The binder covers a patch of decorin where a short strand, a small helix and the loops around them present phenylalanine, leucine and valine side chains among polar groups and exposed backbone. The target is a decorin sequence from Clupeocephala, possibly only part of the protein, and the binder is a nanobody (VHH). All structures and binding outcomes here are computed predictions, not assay results.

Target sequence: MSHLSYFFRRLGLSYNEISSVENGTLANVPHLRELHLDNNALTTVPAGLSDHKYIQVVYLHTNKISAVGTGDFCPPGLNHKKAMYSGISLFGNPVPYWEVQPITFRCVFDRSAIQLGNYRKK

Starting nanobody: QVQLVESGGGSVQAGGSLRLSCAASGSTSSIYQMGWFRQAPGKEREGVAALIVRSGTTYYADSVKGRFTVSLDNAKNTVYLQMNSLKPEDTALYYCAAKHVLISGSRIISVQIYWGQGTQVTVSA

Co-folded model of the target and the binder:
């Protein structure tokens, strides 16, 4: 894969005061590999990540996310059709790290790629 | 909605030059990135050059650096690819692409990639 194709496969929307992502949005960019939505005002994890075959990096740190569901990132059960995540960041959100079930990250390449970080109640 | 119309393709001898144009119409204010791709017979589609609309930052494949220049005319919503010192290896169908990010208020409404139909470039030895 050429260096230039990599740039088309990344969507960098950090620092845009984004509060939500319309359902179905990610389905329109099926070859996206990286989604950077850190430093926004999201209240939920964007829909469609679990169904997205190729995405590997999702930055959601420093937002307003108060809950993370077990299906927000990974499809249910054993699904070998989806690429494993190599980076997920959720630090700096209202959701406490102890409320995020470990099974949430069942499709992650390495646990060191997950950054839950410090919880701060707002 | 965005429509992309390429033009400027053709045949040229090695060492020659061509200029491709890609005119965008429709919801053009939400275009985040524009770029050029190419596909030769029997090969995978590859990126050639791209530009970030707001910053003007440009990117090039190693195989075309120093020979190709991508530029944008914001007034016409048209991206250009100036191709100099052309080689037979540059023979391909060239596509324009636009990454469109529609934000209304604080909501991402849609993200889409639009493609043109392509314009043929043929470089003879």

Residues are numbered sequentially along each chain, without an antibody scheme. In the starting model, the binder's CDR3 supplies most of the contacts, meeting target residues from F8 to V29, while CDR1, CDR2 and the framework reach target G12, F7 and F8, respectively. Each step makes one substitution in the parent, the best design so far, and is compared with it.

## Step 1: V101A

With V101A in CDR3, the nanobody is predicted to bind much more weakly, and the parent stands. The valine rests against target L13, and alanine may be too short to cover it. The variant has no reliably modelled binding arrangement, however, so its contacts cannot confirm this.

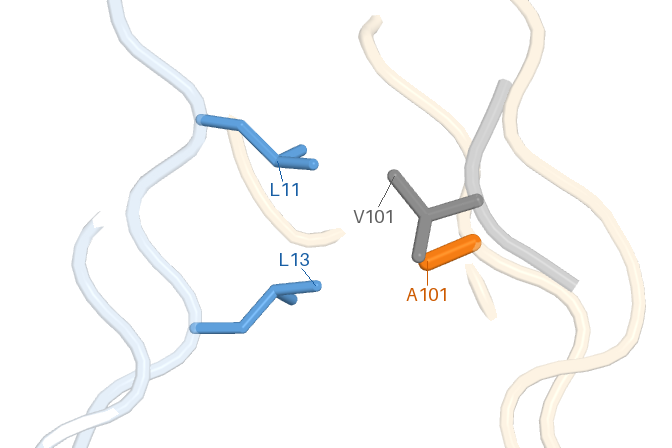
V101A beside target L11 and L13, with the old side chain in gray, the new one in orange and target residues in blue. The close-ups each come from a single predicted structure, whose polar contacts are dashed; the text goes by what most predictions agree on, which may be fewer bonds.

## Step 2: M34L

M34L in CDR1 improves predicted binding and is carried forward. Both methionine and leucine only graze target F8. Elsewhere, binder Y32 gains contact with target L11, while binder Q112 leaves target N28. The benefit may be indirect, perhaps through the positioning of CDR1.

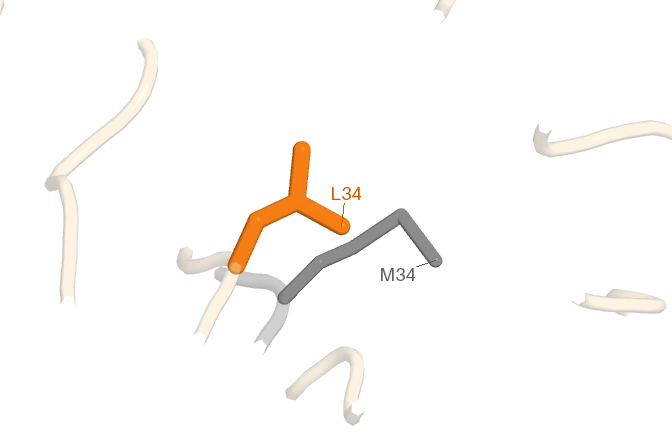
M34L, with no target residue near enough to be drawn.

## Step 3: K99L

The CDR3 substitution K99L ranks higher and gives the new parent. Lysine lies against target F8 and hydrogen-bonds to the backbone of F8 and R10, whereas leucine keeps only the packing. Binder Q33 takes over the bond to R10, and binder F37 and V101 gain contact with target F7 and L11, respectively. A nonpolar side chain probably suits this spot because it avoids the cost of stripping water from a charge.

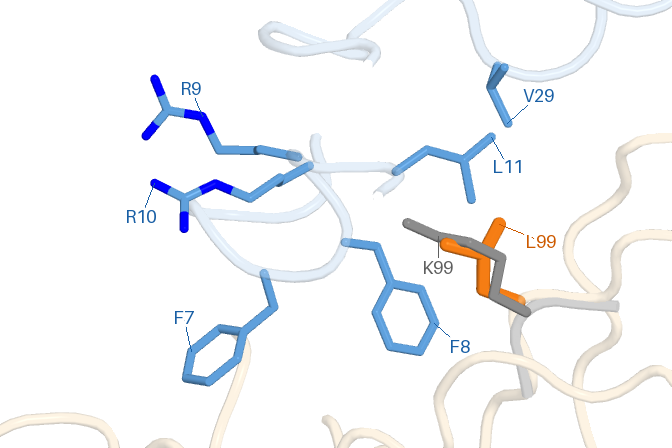
K99L among target F7, F8, R9, R10, L11 and V29.

## Step 4: S106G

Predicted binding is essentially unchanged by S106G in CDR3, so the parent is retained. The serine's hydrogen bond to the backbone of target E17 disappears, but glycine still bonds to target S19 through its main chain. The hydroxyl appears dispensable, although a new bond from binder R54 to target N16 could compensate.

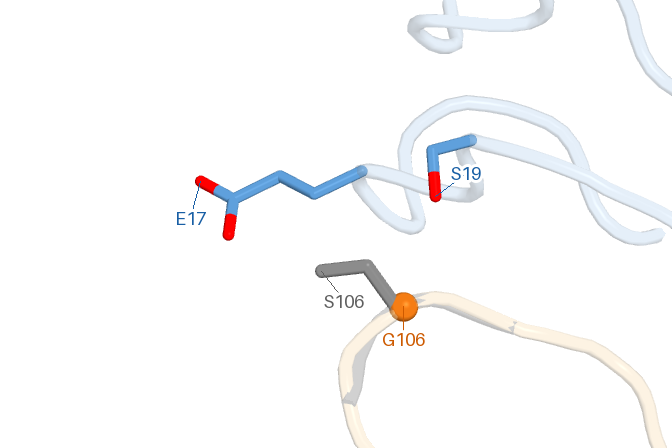
S106G near target E17 and S19.

## Step 5: L34P

L34P in CDR1 reduces predicted binding and is discarded. Leucine's marginal contact with target F8 is gone, binder Q33 also leaves F8, and binder F37 shifts from target L4 and F7 to S5. Proline restricts the backbone and lacks an amide hydrogen, so it may distort the strand that carries these neighbours.

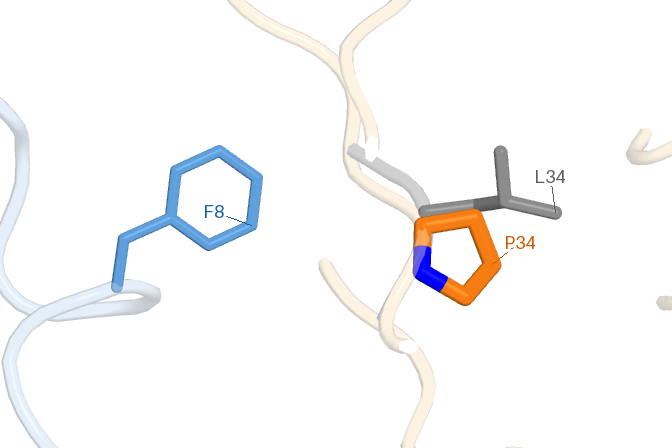
L34P with target F8.

## Step 6: L34E

At the same position, L34E ranks about level with the parent and is not adopted. Glutamate, like leucine, just brushes target F8, and binder Q33 loses its bond to the backbone of target R10. Since a charge is tolerated, hydrophobicity alone is unlikely to explain leucine's advantage over methionine.

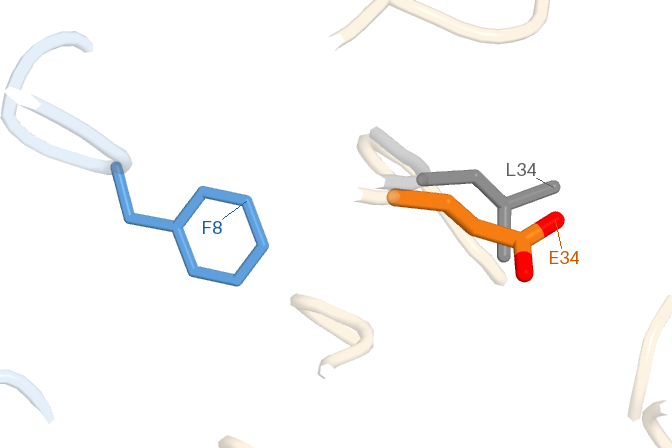
L34E with target F8.

## Step 7: V111H

The CDR3 variant V111H is predicted to bind far more weakly, and valine stays. Valine fits among target L11, T25 and V29, with its backbone bonded to target N28. Histidine keeps L11 and V29 but loses T25 and N28, and binder I113 also parts from V29. The larger, more polar ring probably unseats this stretch from the target helix.

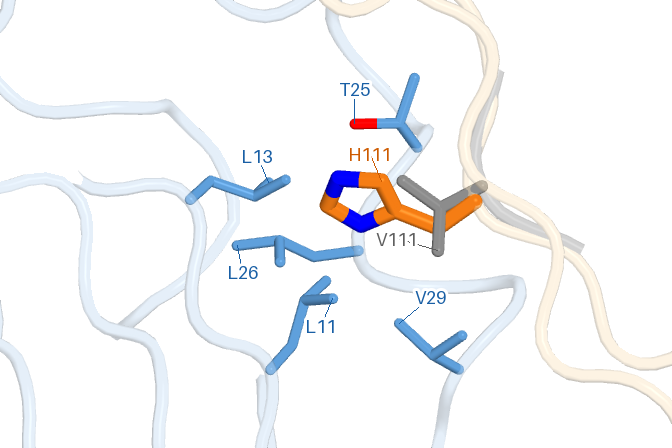
V111H among target L11, L13, T25, L26 and V29.

## Step 8: I109T

I109T in CDR3 leaves predicted binding about the same and is not kept. Either side chain only skims target E22 and T25, and no other contact changes. This peripheral position seems to gain little from being hydrophobic.

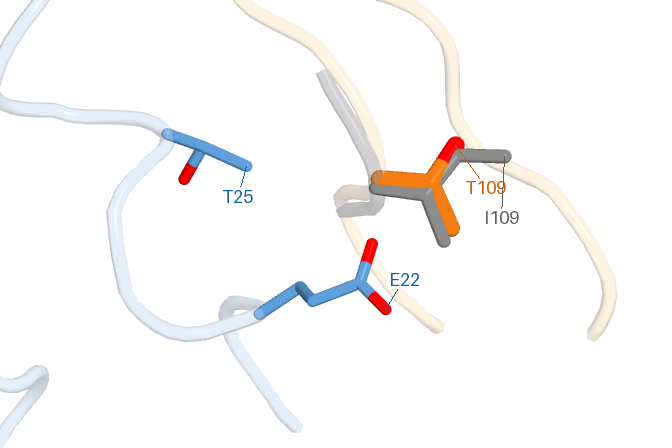
I109T near target E22 and T25.

## Step 9: A97I

A97I, at the base of CDR3, ranks lower, so alanine remains. Both residues contact target F8, but with isoleucine, binder I113 loses F8 and binder F37 loses target F7. Binder Q33 also moves its hydrogen bond from the backbone of target R10 to that of F7. The added bulk seems to disturb the fit around these rings.

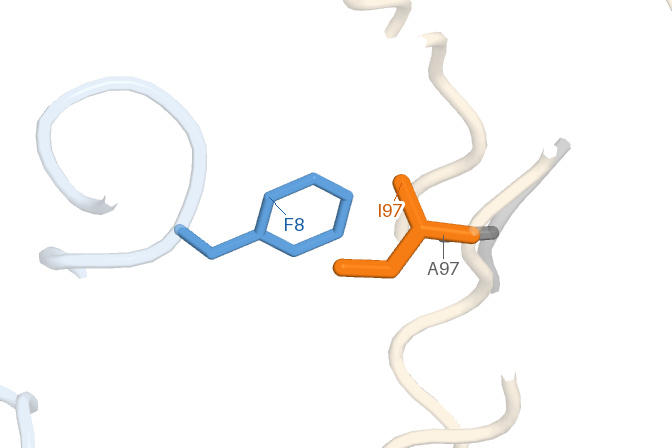
A97I beside target F8.

## Step 10: L99F

With L99F in CDR3, the design is predicted to bind more tightly and becomes the parent. Leucine reaches only target F8, whereas phenylalanine also meets target L11, V29 and L32. The ring probably fills a hydrophobic hollow more completely. That apparently outweighs the losses, which include the bond from binder Q33 to target R10 and the contact of binder V101 with target L13.

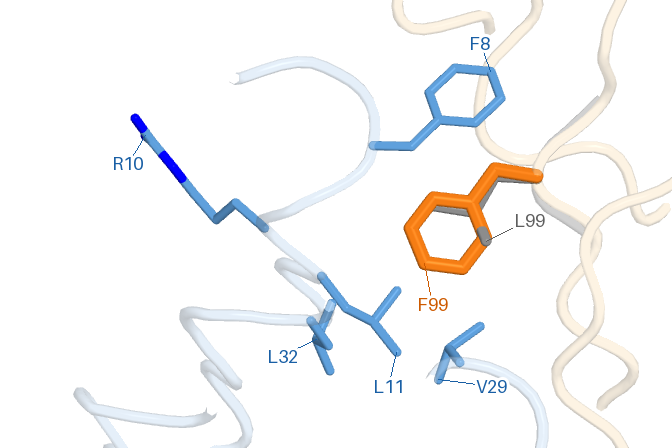
L99F among target F8, R10, L11, V29 and L32.

## Step 11: R107K

R107K in CDR3 makes no clear difference to predicted binding, and the parent stands. Arginine forms a hydrogen bond with target S20 and a salt bridge with target E22, while lysine simply lies against both. These polar interactions may add little because water competes for them.

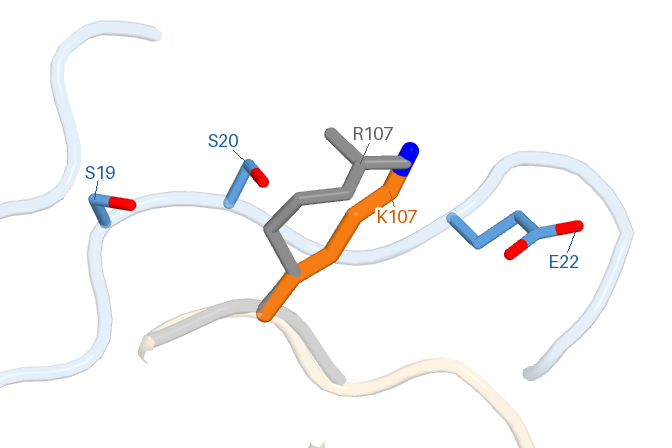
R107K near target S19, S20 and E22.

## Step 12: A97Y

Predicted binding is reduced by A97Y in CDR3, which is dropped. Tyrosine keeps alanine's contact with target F8, and binder W115 joins it there, but binder Q33 loses F8 and binder A61 loses target F7. Together with A97I, this suggests that the space suits a small residue better than a branched or aromatic one.

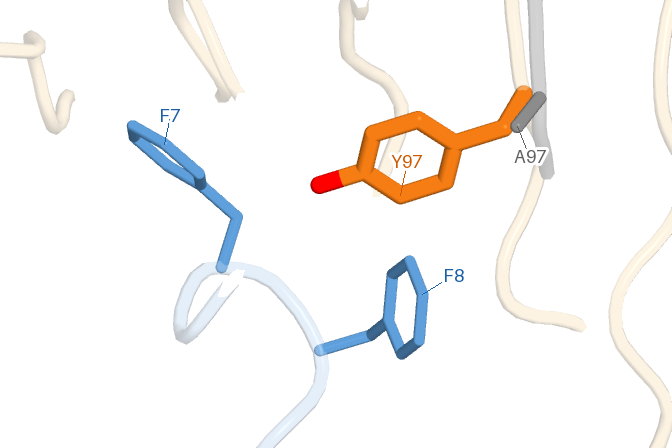
A97Y beside target F7 and F8.

## Step 13: I113Q

I113Q, late in CDR3, ranks far lower and is not carried forward. Isoleucine spans target F8 and V29, and glutamine exchanges that packing for a hydrogen bond to the F8 backbone. Among other shifts, binder F37 leaves target F7 and binder I108 leaves target L13. The new bond appears to be poor compensation for lost nonpolar contact.

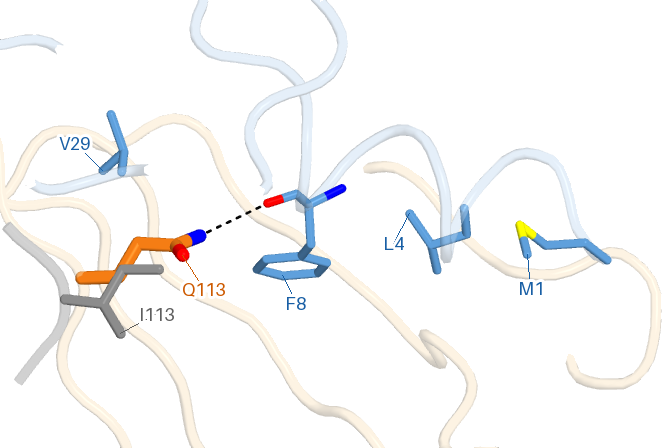
I113Q among target M1, L4, F8 and V29.

## Step 14: G35L

The CDR1 variant G35L is predicted to bind more weakly, so glycine stays. Glycine scarcely reaches target F8, while leucine presses against both F7 and F8. In exchange, binder Q33 loses F8 and binder A61 loses F7, as with A97Y. The added side chain probably crowds an already occupied site.

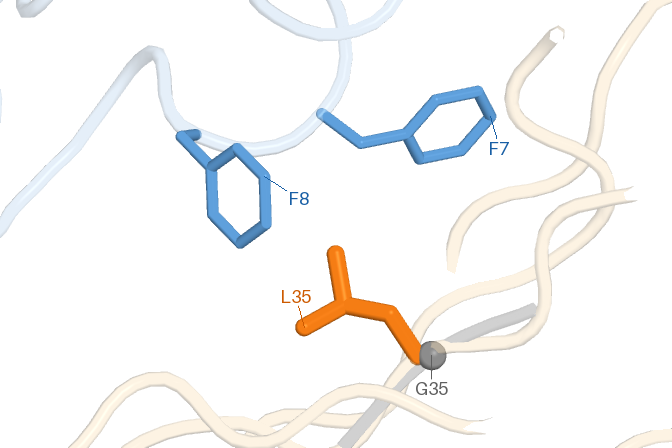
G35L beside target F7 and F8.

## Step 15: R107H

R107H in CDR3 ranks alongside the parent, which is retained. Histidine preserves the hydrogen bond to target S20 but not the salt bridge to target E22, and binder Q112 leaves target N28. As with lysine, the salt bridge appears unnecessary.

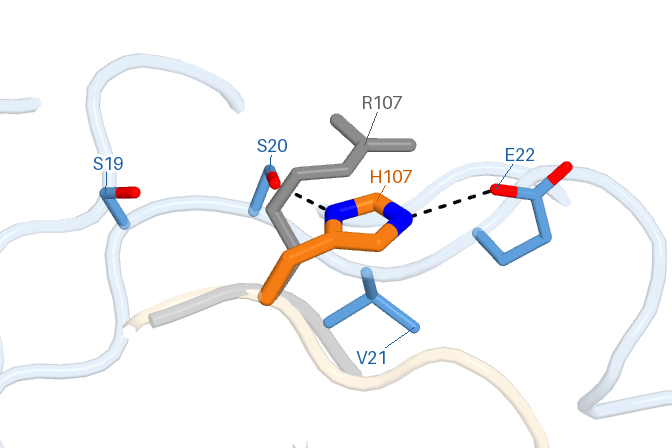
R107H near target S19, S20, V21 and E22.

## Step 16: Y59R

After Y59R in CDR2, predicted binding is effectively unchanged, and tyrosine is kept. Both residues lie against target F7. Arginine's long chain and flat guanidinium group can plausibly stand in for the aromatic ring.

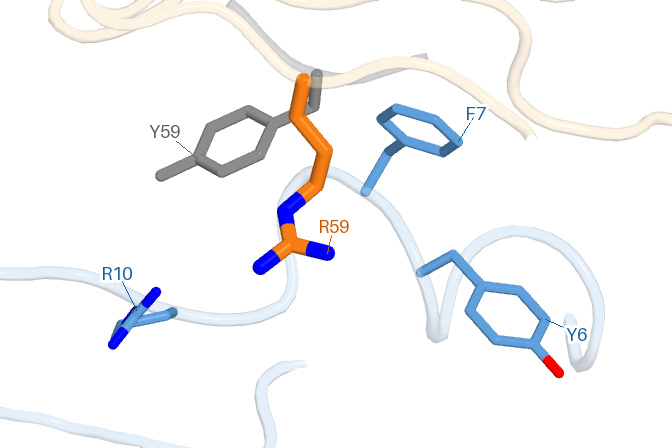
Y59R near target Y6, F7 and R10.

## Step 17: I108L

The CDR3 variant I108L is predicted to bind about as tightly as the parent and does not replace it. Leucine keeps contact with target L13 and V21, trades target I18 for T25, and preserves the main-chain hydrogen bonds to target S20 and E22. Binder I103 now covers I18, suggesting that this patch accommodates either aliphatic shape.

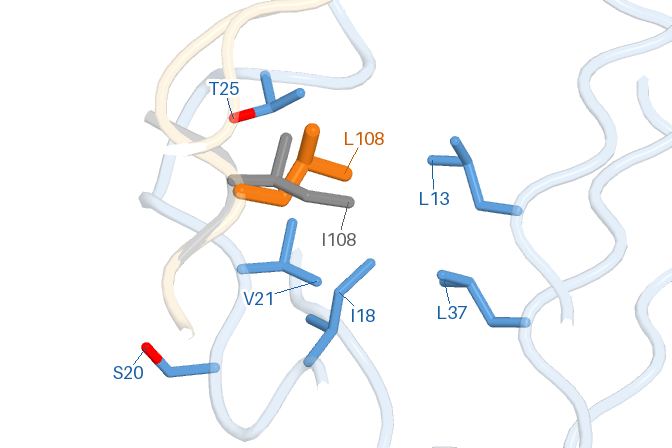
I108L among target L13, I18, S20, V21, T25 and L37.

## Step 18: I103L

I103L in CDR3 leaves predicted binding much as it is and is not adopted. Both isomers make only glancing contact with target I18. Binder S106 loses a hydrogen bond to target S19 and binder I108 leaves target L13, at no evident cost.

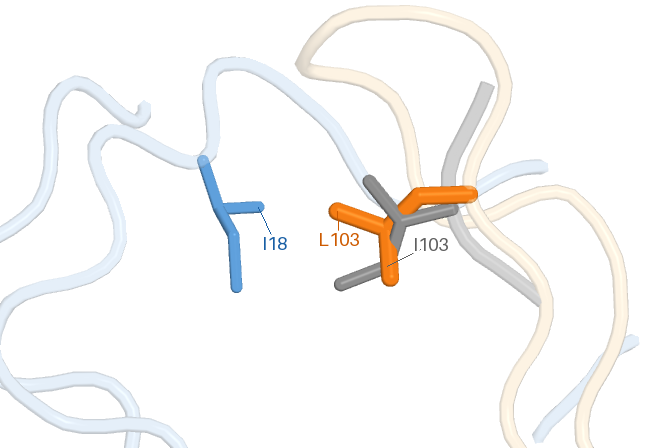
I103L near target I18.

## The final design and the target's preferences

The best design overall is that of step 10, which carries M34L, K99F (by way of leucine) and no other substitution. It is predicted to bind much more tightly than the starting nanobody, and its interface is modelled with confidence.

Final nanobody: QVQLVESGGGSVQAGGSLRLSCAASGSTSSIYQLGWFRQAPGKEREGVAALIVRSGTTYYADSVKGRFTVSLDNAKNTVYLQMNSLKPEDTALYYCAAFHVLISGSRIISVQIYWGQGTQVTVSA

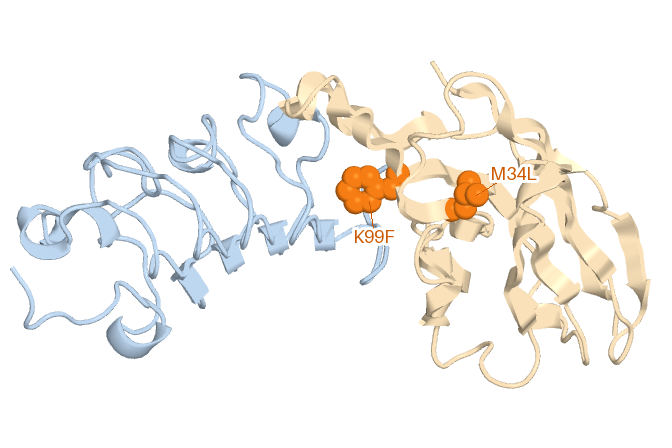
The whole final complex, with the target in pale blue, the binder in pale orange and the side chains that differ from the start as orange spheres.

The predictions favor close nonpolar packing over target F8, L11, V29 and L32. On the binder, this means phenylalanine at 99 and aliphatic residues at 111 and 113, together with valine at 101, whose role the final contacts do not explain. Binder F37, A50, Y59 and A61 cover the adjacent target F7, and small residues at binder positions 35 and 97 appear to leave room for the target's rings. Leucine at binder position 34 seems to help indirectly, and glutamate does about as well.

Along target S19 to E22, the models favor main-chain pairing from binder positions 106 and 108, with isoleucine or leucine at 108. Binder positions 59, 103, 106, 107 and 109 tolerate the alternatives tried. The predictions weigh against polar replacements at 111 and 113, shortening at 101, bulk at 35 or 97, and proline at 34.